# Tuning a minibinder along a strand of an AsnC/Lrp domain

The most distinctive residue of this site is a valine near the target's C-terminus: its backbone pairs with a binder strand while hydrophobic binder side chains gather around it. The target is an AsnC/Lrp ligand binding domain-containing transcription regulator from Streptosporangiaceae, and the binder is a 66-residue minibinder. All structures and binding effects here are computed predictions, not experimental measurements.

Target sequence: MTAPVRADVHVRLAPGITTCDYGRRLRGMPGVVGALVVVGDFDLTVRVACDDLRGTMARLRQAGARDLAAELIVRTLLG

Starting binder: DKIRQRISDPESLKDFIKQIEKGPGDEVEVTVDGKTFTIDMPKEMKKQLKELFKEEGDKLKILIEN

Co-folded model of the target and the binder:
Amino acid sequence: MTAPVRADVHVRLAPGITTCDYGRRLRGMPGVVGALVVVGDFDLTVRVACDDLRGTMARLRQAGARDLAAELIVRTLLG
Amino acid sequence: DKIRQRISDPESLKDFIKQIEKGPGDEVEVTVDGKTFTIDMPKEMKKQLKELFKEEGDKLKILIEN
Repeated sequence: MTAPVRADVHVRLAPGITTCDYGRRLRGMPGVVGALVVVGDFDLTVRVACDDLRGTMARLRQAGARDLAAELIVRTLLG
Repeated sequence: DKIRQRISDPESLKDFIKQIEKGPGDEVEVTVDGKTFTIDMPKEMKKQLKELFKEEGDKLKILIEN
């Protein structure tokens, strides 16, 4: 069983969209496994585990993101 | 899990992508900042990373972790 693609996606919300509204839109969204409101250049960090990262990022944009920055998580095979 | 390496700049990411394209298998040996890692990189993930780098460039980063 191949593990899904894992990433942390940092989100800057479009003007007028609150973190509360955006969080509500993330509920039930395929591939989203968590979200954290943050302080800084981004408004949230959304953790995803999905088969299609580009598609998941497109959905994150459509939900109200002005900008996204993704950190793809790659695992070593040697401990 | 521990973060072993972060790849944050576009030139390093470009080099990383070139390295993962060389092997035909799901396990790839890569060198980043003089350190060598054997990583799990299935064909589908290689494809998605390459396509995403093309679209996102400087907004894509890689975290190598245990």

That valine is V74. At the start, binder strand 4 pairs with the target from A70 to T76, strand 3 pairs with target R75 and L77, and helix 2 lies against target L53, R54 and M57. Each mutant is made from the baseline, meaning the best design so far.

## 1. Q48M + K59I + I64Y

The predicted verdict on Q48M + K59I + I64Y is strongly detrimental. In the baseline, helix 2 residue Q48 hydrogen-bonds to the backbone of target D51 and L53, loop residue K59 forms a salt bridge with target D67, and I64 on strand 4 grazes target V74 and T76. The mutant cannot be placed reliably on the target, so we cannot say which change does the damage.

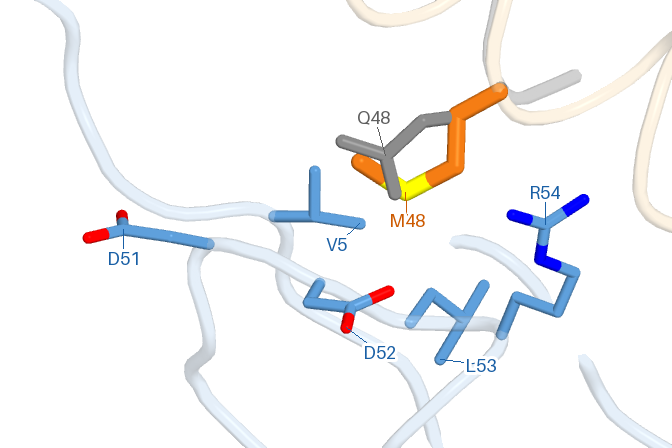
Q48M near target V5, D51, D52, L53 and R54, with the old side chain gray, the new one orange and target residues blue. Dashes in these pictures mark polar contacts in a single prediction; the text follows the consensus of the predictions, so the two can differ.

## 2. R6L + I39M + E65L

For R6L + I39M + E65L, modelled binding is weaker than the baseline's. Binder R6 on strand 1 and E65 on strand 4 give up their salt bridges to target E71 and R75, respectively. On strand 3, M39 still touches target V74 but no longer T76, and neighbouring D40 loses its backbone bond to target R75. Lost charge pairing and disturbed strand packing are both plausible causes.

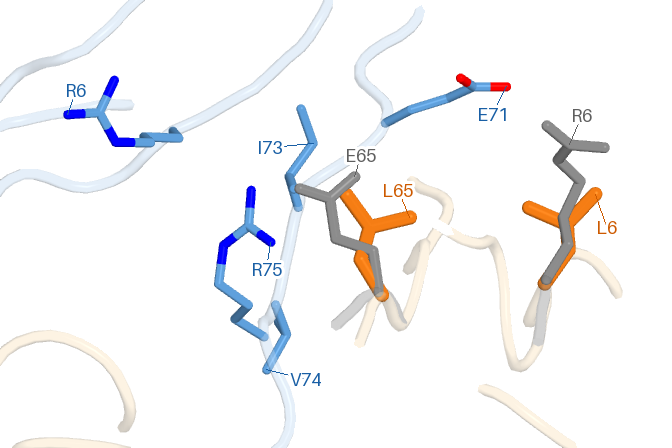
E65L and R6L beside the target's own R6, E71, I73, V74 and R75.

## 3. L60P

Set against the baseline, L60P is predicted to be equivalent and is not kept. Proline rests on target A70 as leucine did, although a few contacts shift elsewhere. It lacks a backbone NH and often disrupts sheets, but may be tolerated here because it sits at the very start of strand 4.

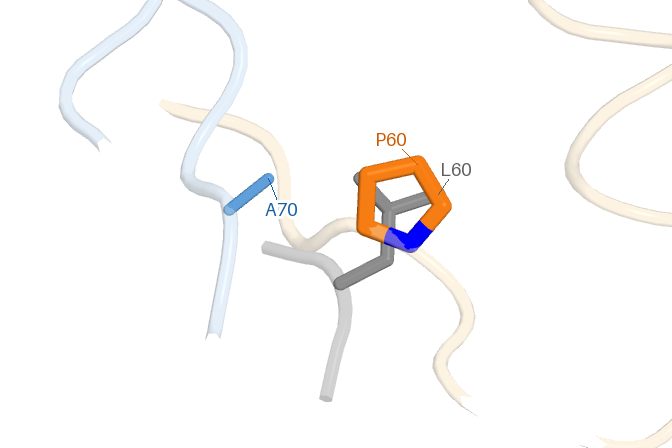
L60P next to target A70.

## 4. R6K + Q48F + E51Q

R6K + Q48F + E51Q is expected to bind far less tightly than the baseline. Binder F48 lies against target V5, L53 and L72, but its ring cannot make glutamine's hydrogen bonds. Binder K6 and Q51 only brush target E71 and R54, where their predecessors made salt bridges. The added hydrophobic contact apparently fails to repay the combined polar losses.

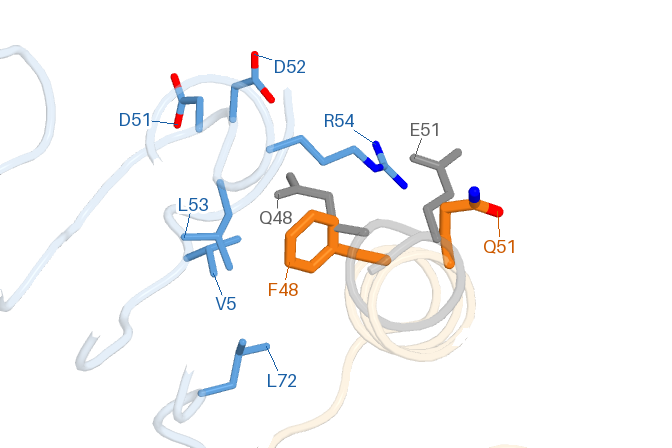
Q48F and E51Q with target V5, D51, D52, L53, R54 and L72.

## 5. D40G

In the model, D40G looks neither better nor worse than the baseline, so aspartate stays. Glycine at this strand 3 position loses contact with target L77 but keeps the backbone hydrogen bond to target R75. This suggests that the side chain contributes little in this design.

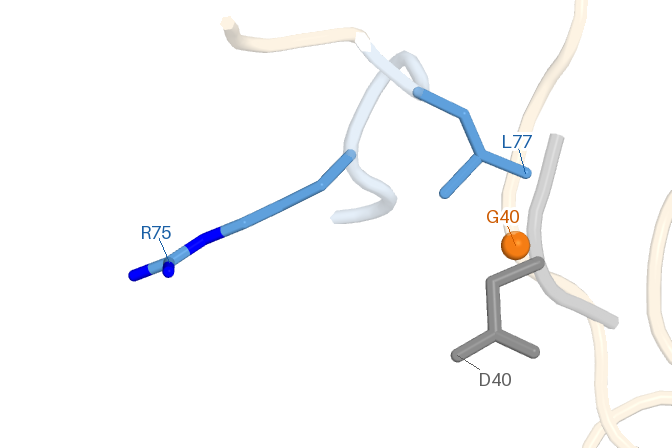
D40G alongside target R75 and L77.

## 6. K59Q

Built from the same baseline, K59Q is predicted to be the weaker binder. Glutamine preserves the backbone bond to target A70 and touches target A69, but being neutral, it cannot form lysine's salt bridge with target D67. With only one mutation involved, that lost charge pair is the likeliest explanation.

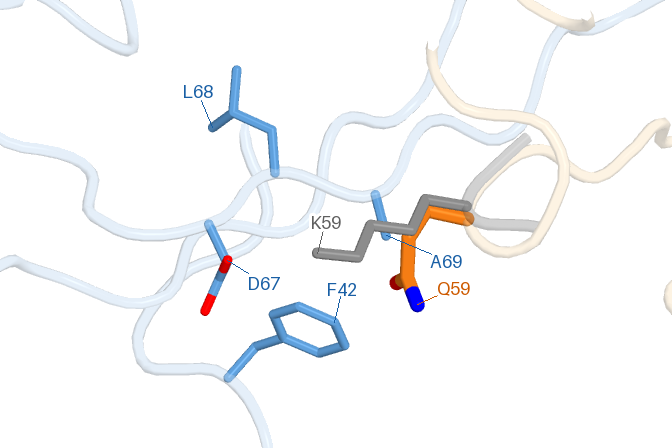
K59Q among target F42, D67, L68 and A69.

## 7. I39W

I39W is computed to be strongly detrimental. The binder's isoleucine fits against target V74 and T76, whereas the tryptophan mutant has no dependable bound arrangement. My inference is that the indole is too bulky for the space where strand 3 meets the target.

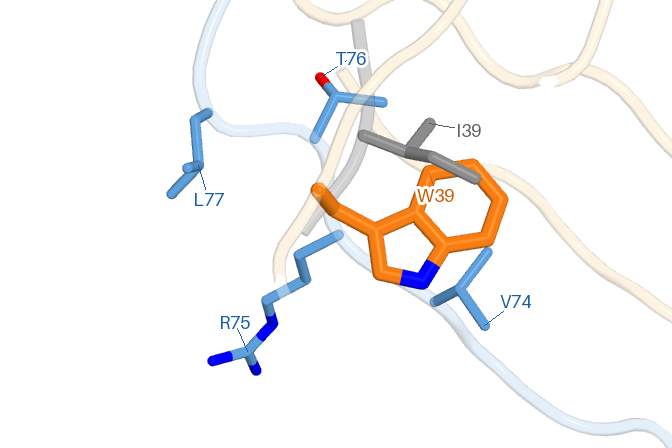
I39W with target V74, R75, T76 and L77.

## 8. E27I

With E27I, predicted binding is on par with the baseline, which is retained. Either side chain reaches from strand 2 to target L77. Isoleucine might seem the more natural partner for a leucine, but glutamate's methylene groups may already supply what this contact needs.

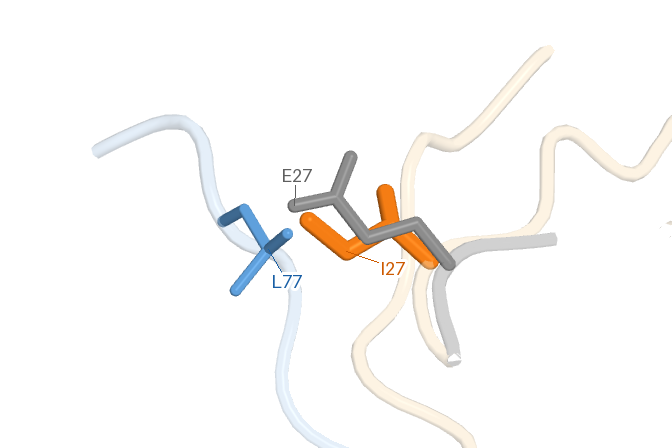
E27I beside target L77.

## 9. L63K

Compared with the baseline, L63K is predicted to bind more strongly and is carried forward. Leucine contributes only backbone hydrogen bonds from strand 4 to target L72 and V74. Lysine keeps these, lays its aliphatic stem on target E71 and I73, and forms a salt bridge with target D8. Those gains seem to outweigh the nearby positive charge of target R47 and a lost contact between binder I62 and target L72.

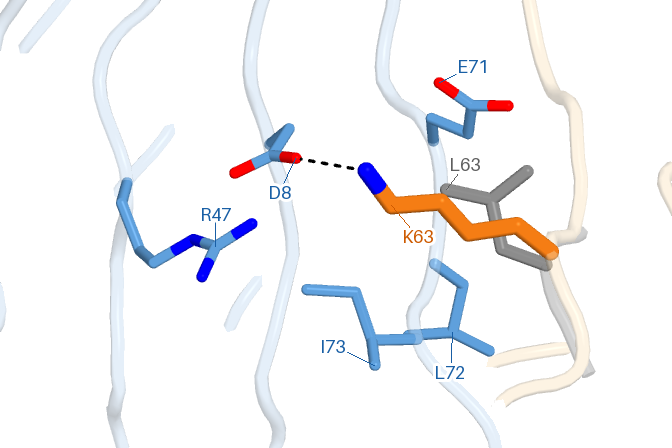
L63K among target D8, R47, E71, L72 and I73.

## 10. F37Y + L52S + I62V

F37Y + L52S + I62V is expected to bind about as tightly as the new baseline and is not adopted. On helix 2, the small S52 loses target M57 and only grazes L53, while V62 on strand 4 loosens against target V74. Meanwhile Y37 on strand 3 settles onto target T76, and binder K63 gains a salt bridge to target E71. Gains and losses may roughly cancel.

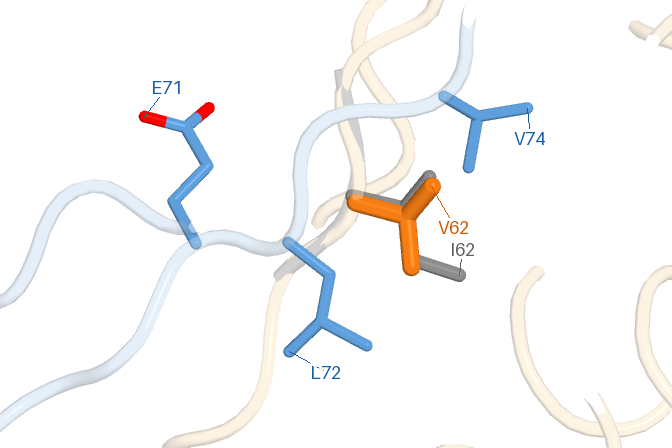
I62V with target E71, L72 and V74.

## 11. D40E + E44N

D40E + E44N looks no better or worse in the prediction, leaving the baseline unchanged. Binder E40 reproduces aspartate's backbone bond to target R75 and its contact with L77. Position 44 on helix 2 goes from no consistent contact to skimming target T2, A3, V5 and D51, probably too lightly to matter.

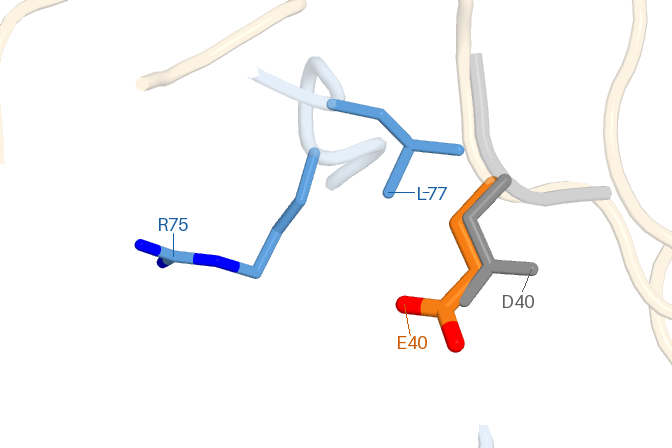
D40E next to target R75 and L77.

## 12. F37T + D40N + Q48E

Made from that baseline, F37T + D40N + Q48E is modelled as much the weaker binder. Binder T37 remains marginal, and N40 keeps aspartate's contacts. Binder E48 gains a salt bridge to target R54, but loses the hydrogen bond to the backbone of target D51 and brings negative charge close to target D52. I suspect this mutation most, since a carboxylate cannot donate a hydrogen bond as an amide can, though it is not tested alone.

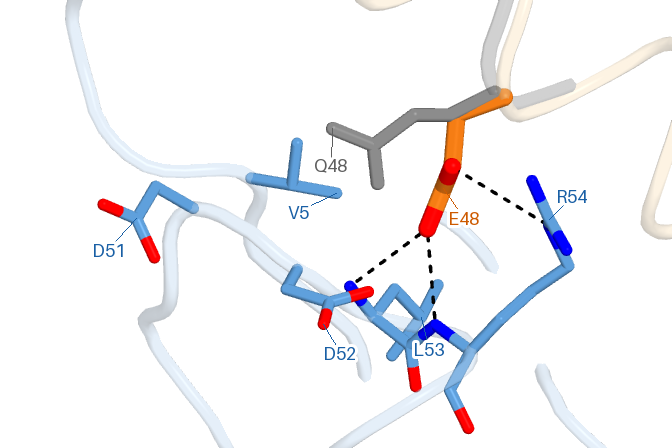
Q48E near target V5, D51, D52, L53 and R54.

## 13. F37L + E55K + E65D

The computed effect of F37L + E55K + E65D is detrimental. Reversing the charge at position 55 on helix 2 removes a salt bridge to target R54. The shorter binder D65 maintains strand pairing but no longer reaches target I73, and binder L37 has no consistent target contact. Any of these could contribute.

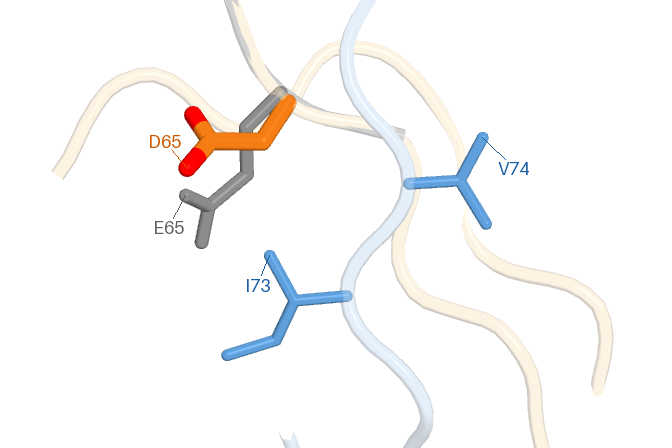
E65D beside target I73 and V74.

## 14. D1N + L13M + I64F

For D1N + L13M + I64F, predicted binding is stronger, and this mutant becomes the baseline. Binder F64 packs against target V74, which isoleucine only grazed. Binder N1 gives up the salt bridge to target R75, but binder D40 now forms one. Position 13 on helix 1 has no consistent target contact either way. Better filling around target V74 is an attractive explanation, although the mutations are not separated.

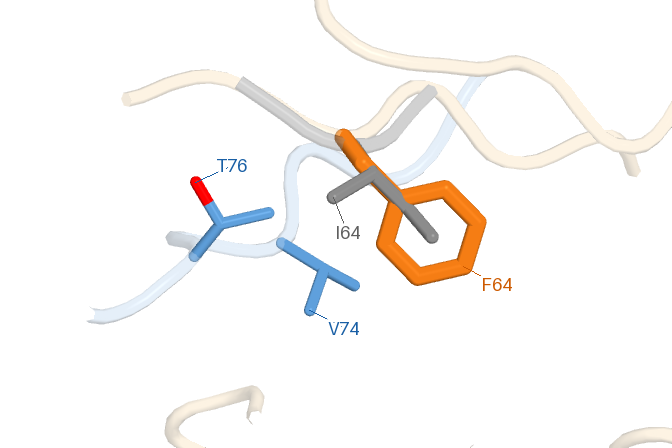
I64F with target V74 and T76.

## 15. Q48R + K63Y + E65Y

Against this baseline, Q48R + K63Y + E65Y is predicted to be far weaker. The tyrosines preserve strand pairing and lie on target I73, but binder Y63 cannot make lysine's salt bridge to target D8. Binder R48 bonds to the backbone of target D51 but not L53, and binder D40 loses its backbone bond and salt bridge to target R75. Aromatic packing again seems a poor exchange for specific polar contacts.

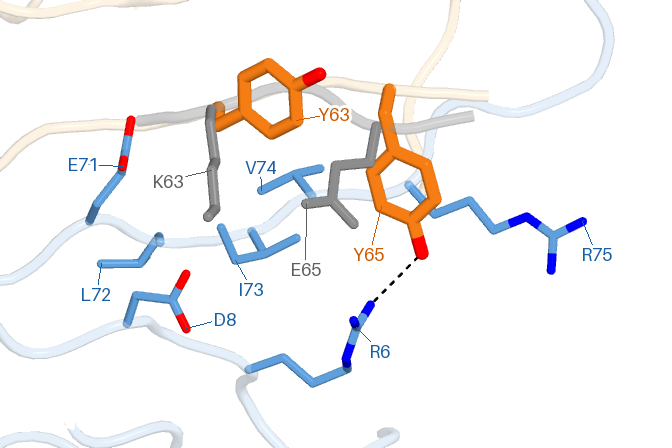
E65Y and K63Y among target R6, D8, E71, L72, I73, V74 and R75.

## 16. E27D + I39N

E27D + I39N is expected to bind far less tightly than the baseline. Before mutation, binder E27 touches target L77, and binder I39 touches target V74 and T76. Afterwards there is no trustworthy complex to read contacts from. A polar asparagine may suit that hydrophobic spot badly, but the shortening at position 27 cannot be excluded.

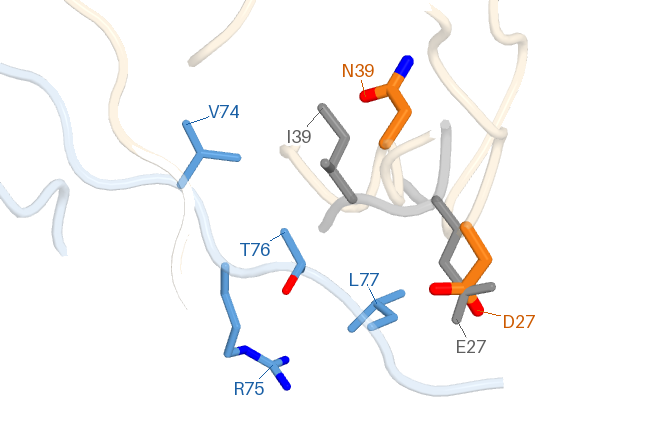
I39N and E27D, laid onto the earlier design's pose, with target V74, R75, T76 and L77.

## 17. T38L + I62V

In the model, T38L + I62V looks like a better binder than the baseline and is kept. On strand 3, T38 engages only target L77, whereas L38 extends both packing and backbone pairing to target L78. Binder F37 shifts from target T76 to G79, and binder V62 touches target L72 as well as V74. I favor the longer pairing as the explanation, but I62V's earlier appearance was also alongside other mutations, so neither is isolated.

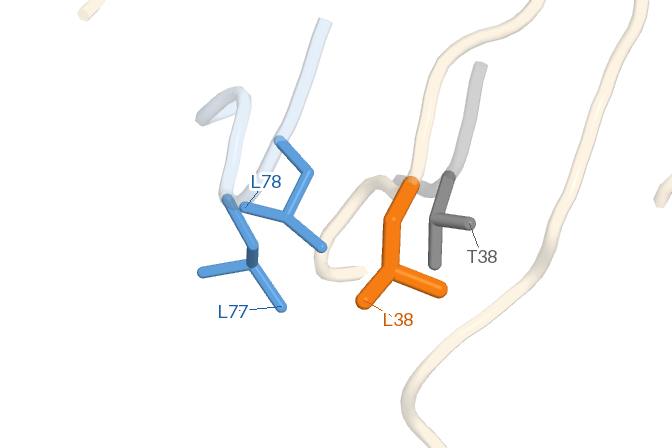
T38L alongside target L77 and L78.

## The resulting design

The best design carries D1N + L13M + T38L + I62V + L63K + I64F. It is predicted to bind far better than the starting binder, with a confidently modelled interface.

Final binder: NKIRQRISDPESMKDFIKQIEKGPGDEVEVTVDGKTFLIDMPKEMKKQLKELFKEEGDKLKVKFEN

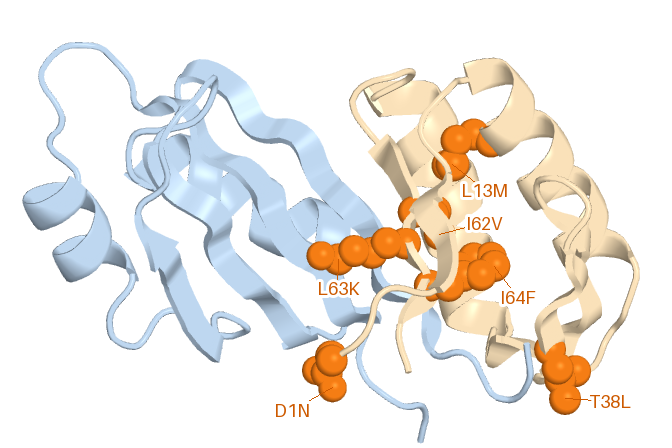
The whole final complex, with the target pale blue, the binder pale orange and side chains that differ from the start as orange spheres.

## What this target wants

The predictions favor backbone pairing along target A70 to L78, with fitted hydrophobic side chains around target V74: binder I39, M41, V62 and F64. Binder L38 continues that packing onto target L77 and L78.

The clearest preferences, each supported by a single mutation, are for lysine at binder 59, facing target D67, and at binder 63, facing target D8. Combined mutants more tentatively favor keeping binder Q48 for its hydrogen bonds to the target backbone, binder R6 opposite target E71, binder E55 opposite target R54, and binder E65 over target I73. Binder positions 27, 40 and 60 each tolerate a very different side chain.

The models argue against tryptophan at binder 39, and probably against a polar residue there. They also generally disfavor giving up well-placed salt bridges and hydrogen bonds merely to add hydrophobic surface.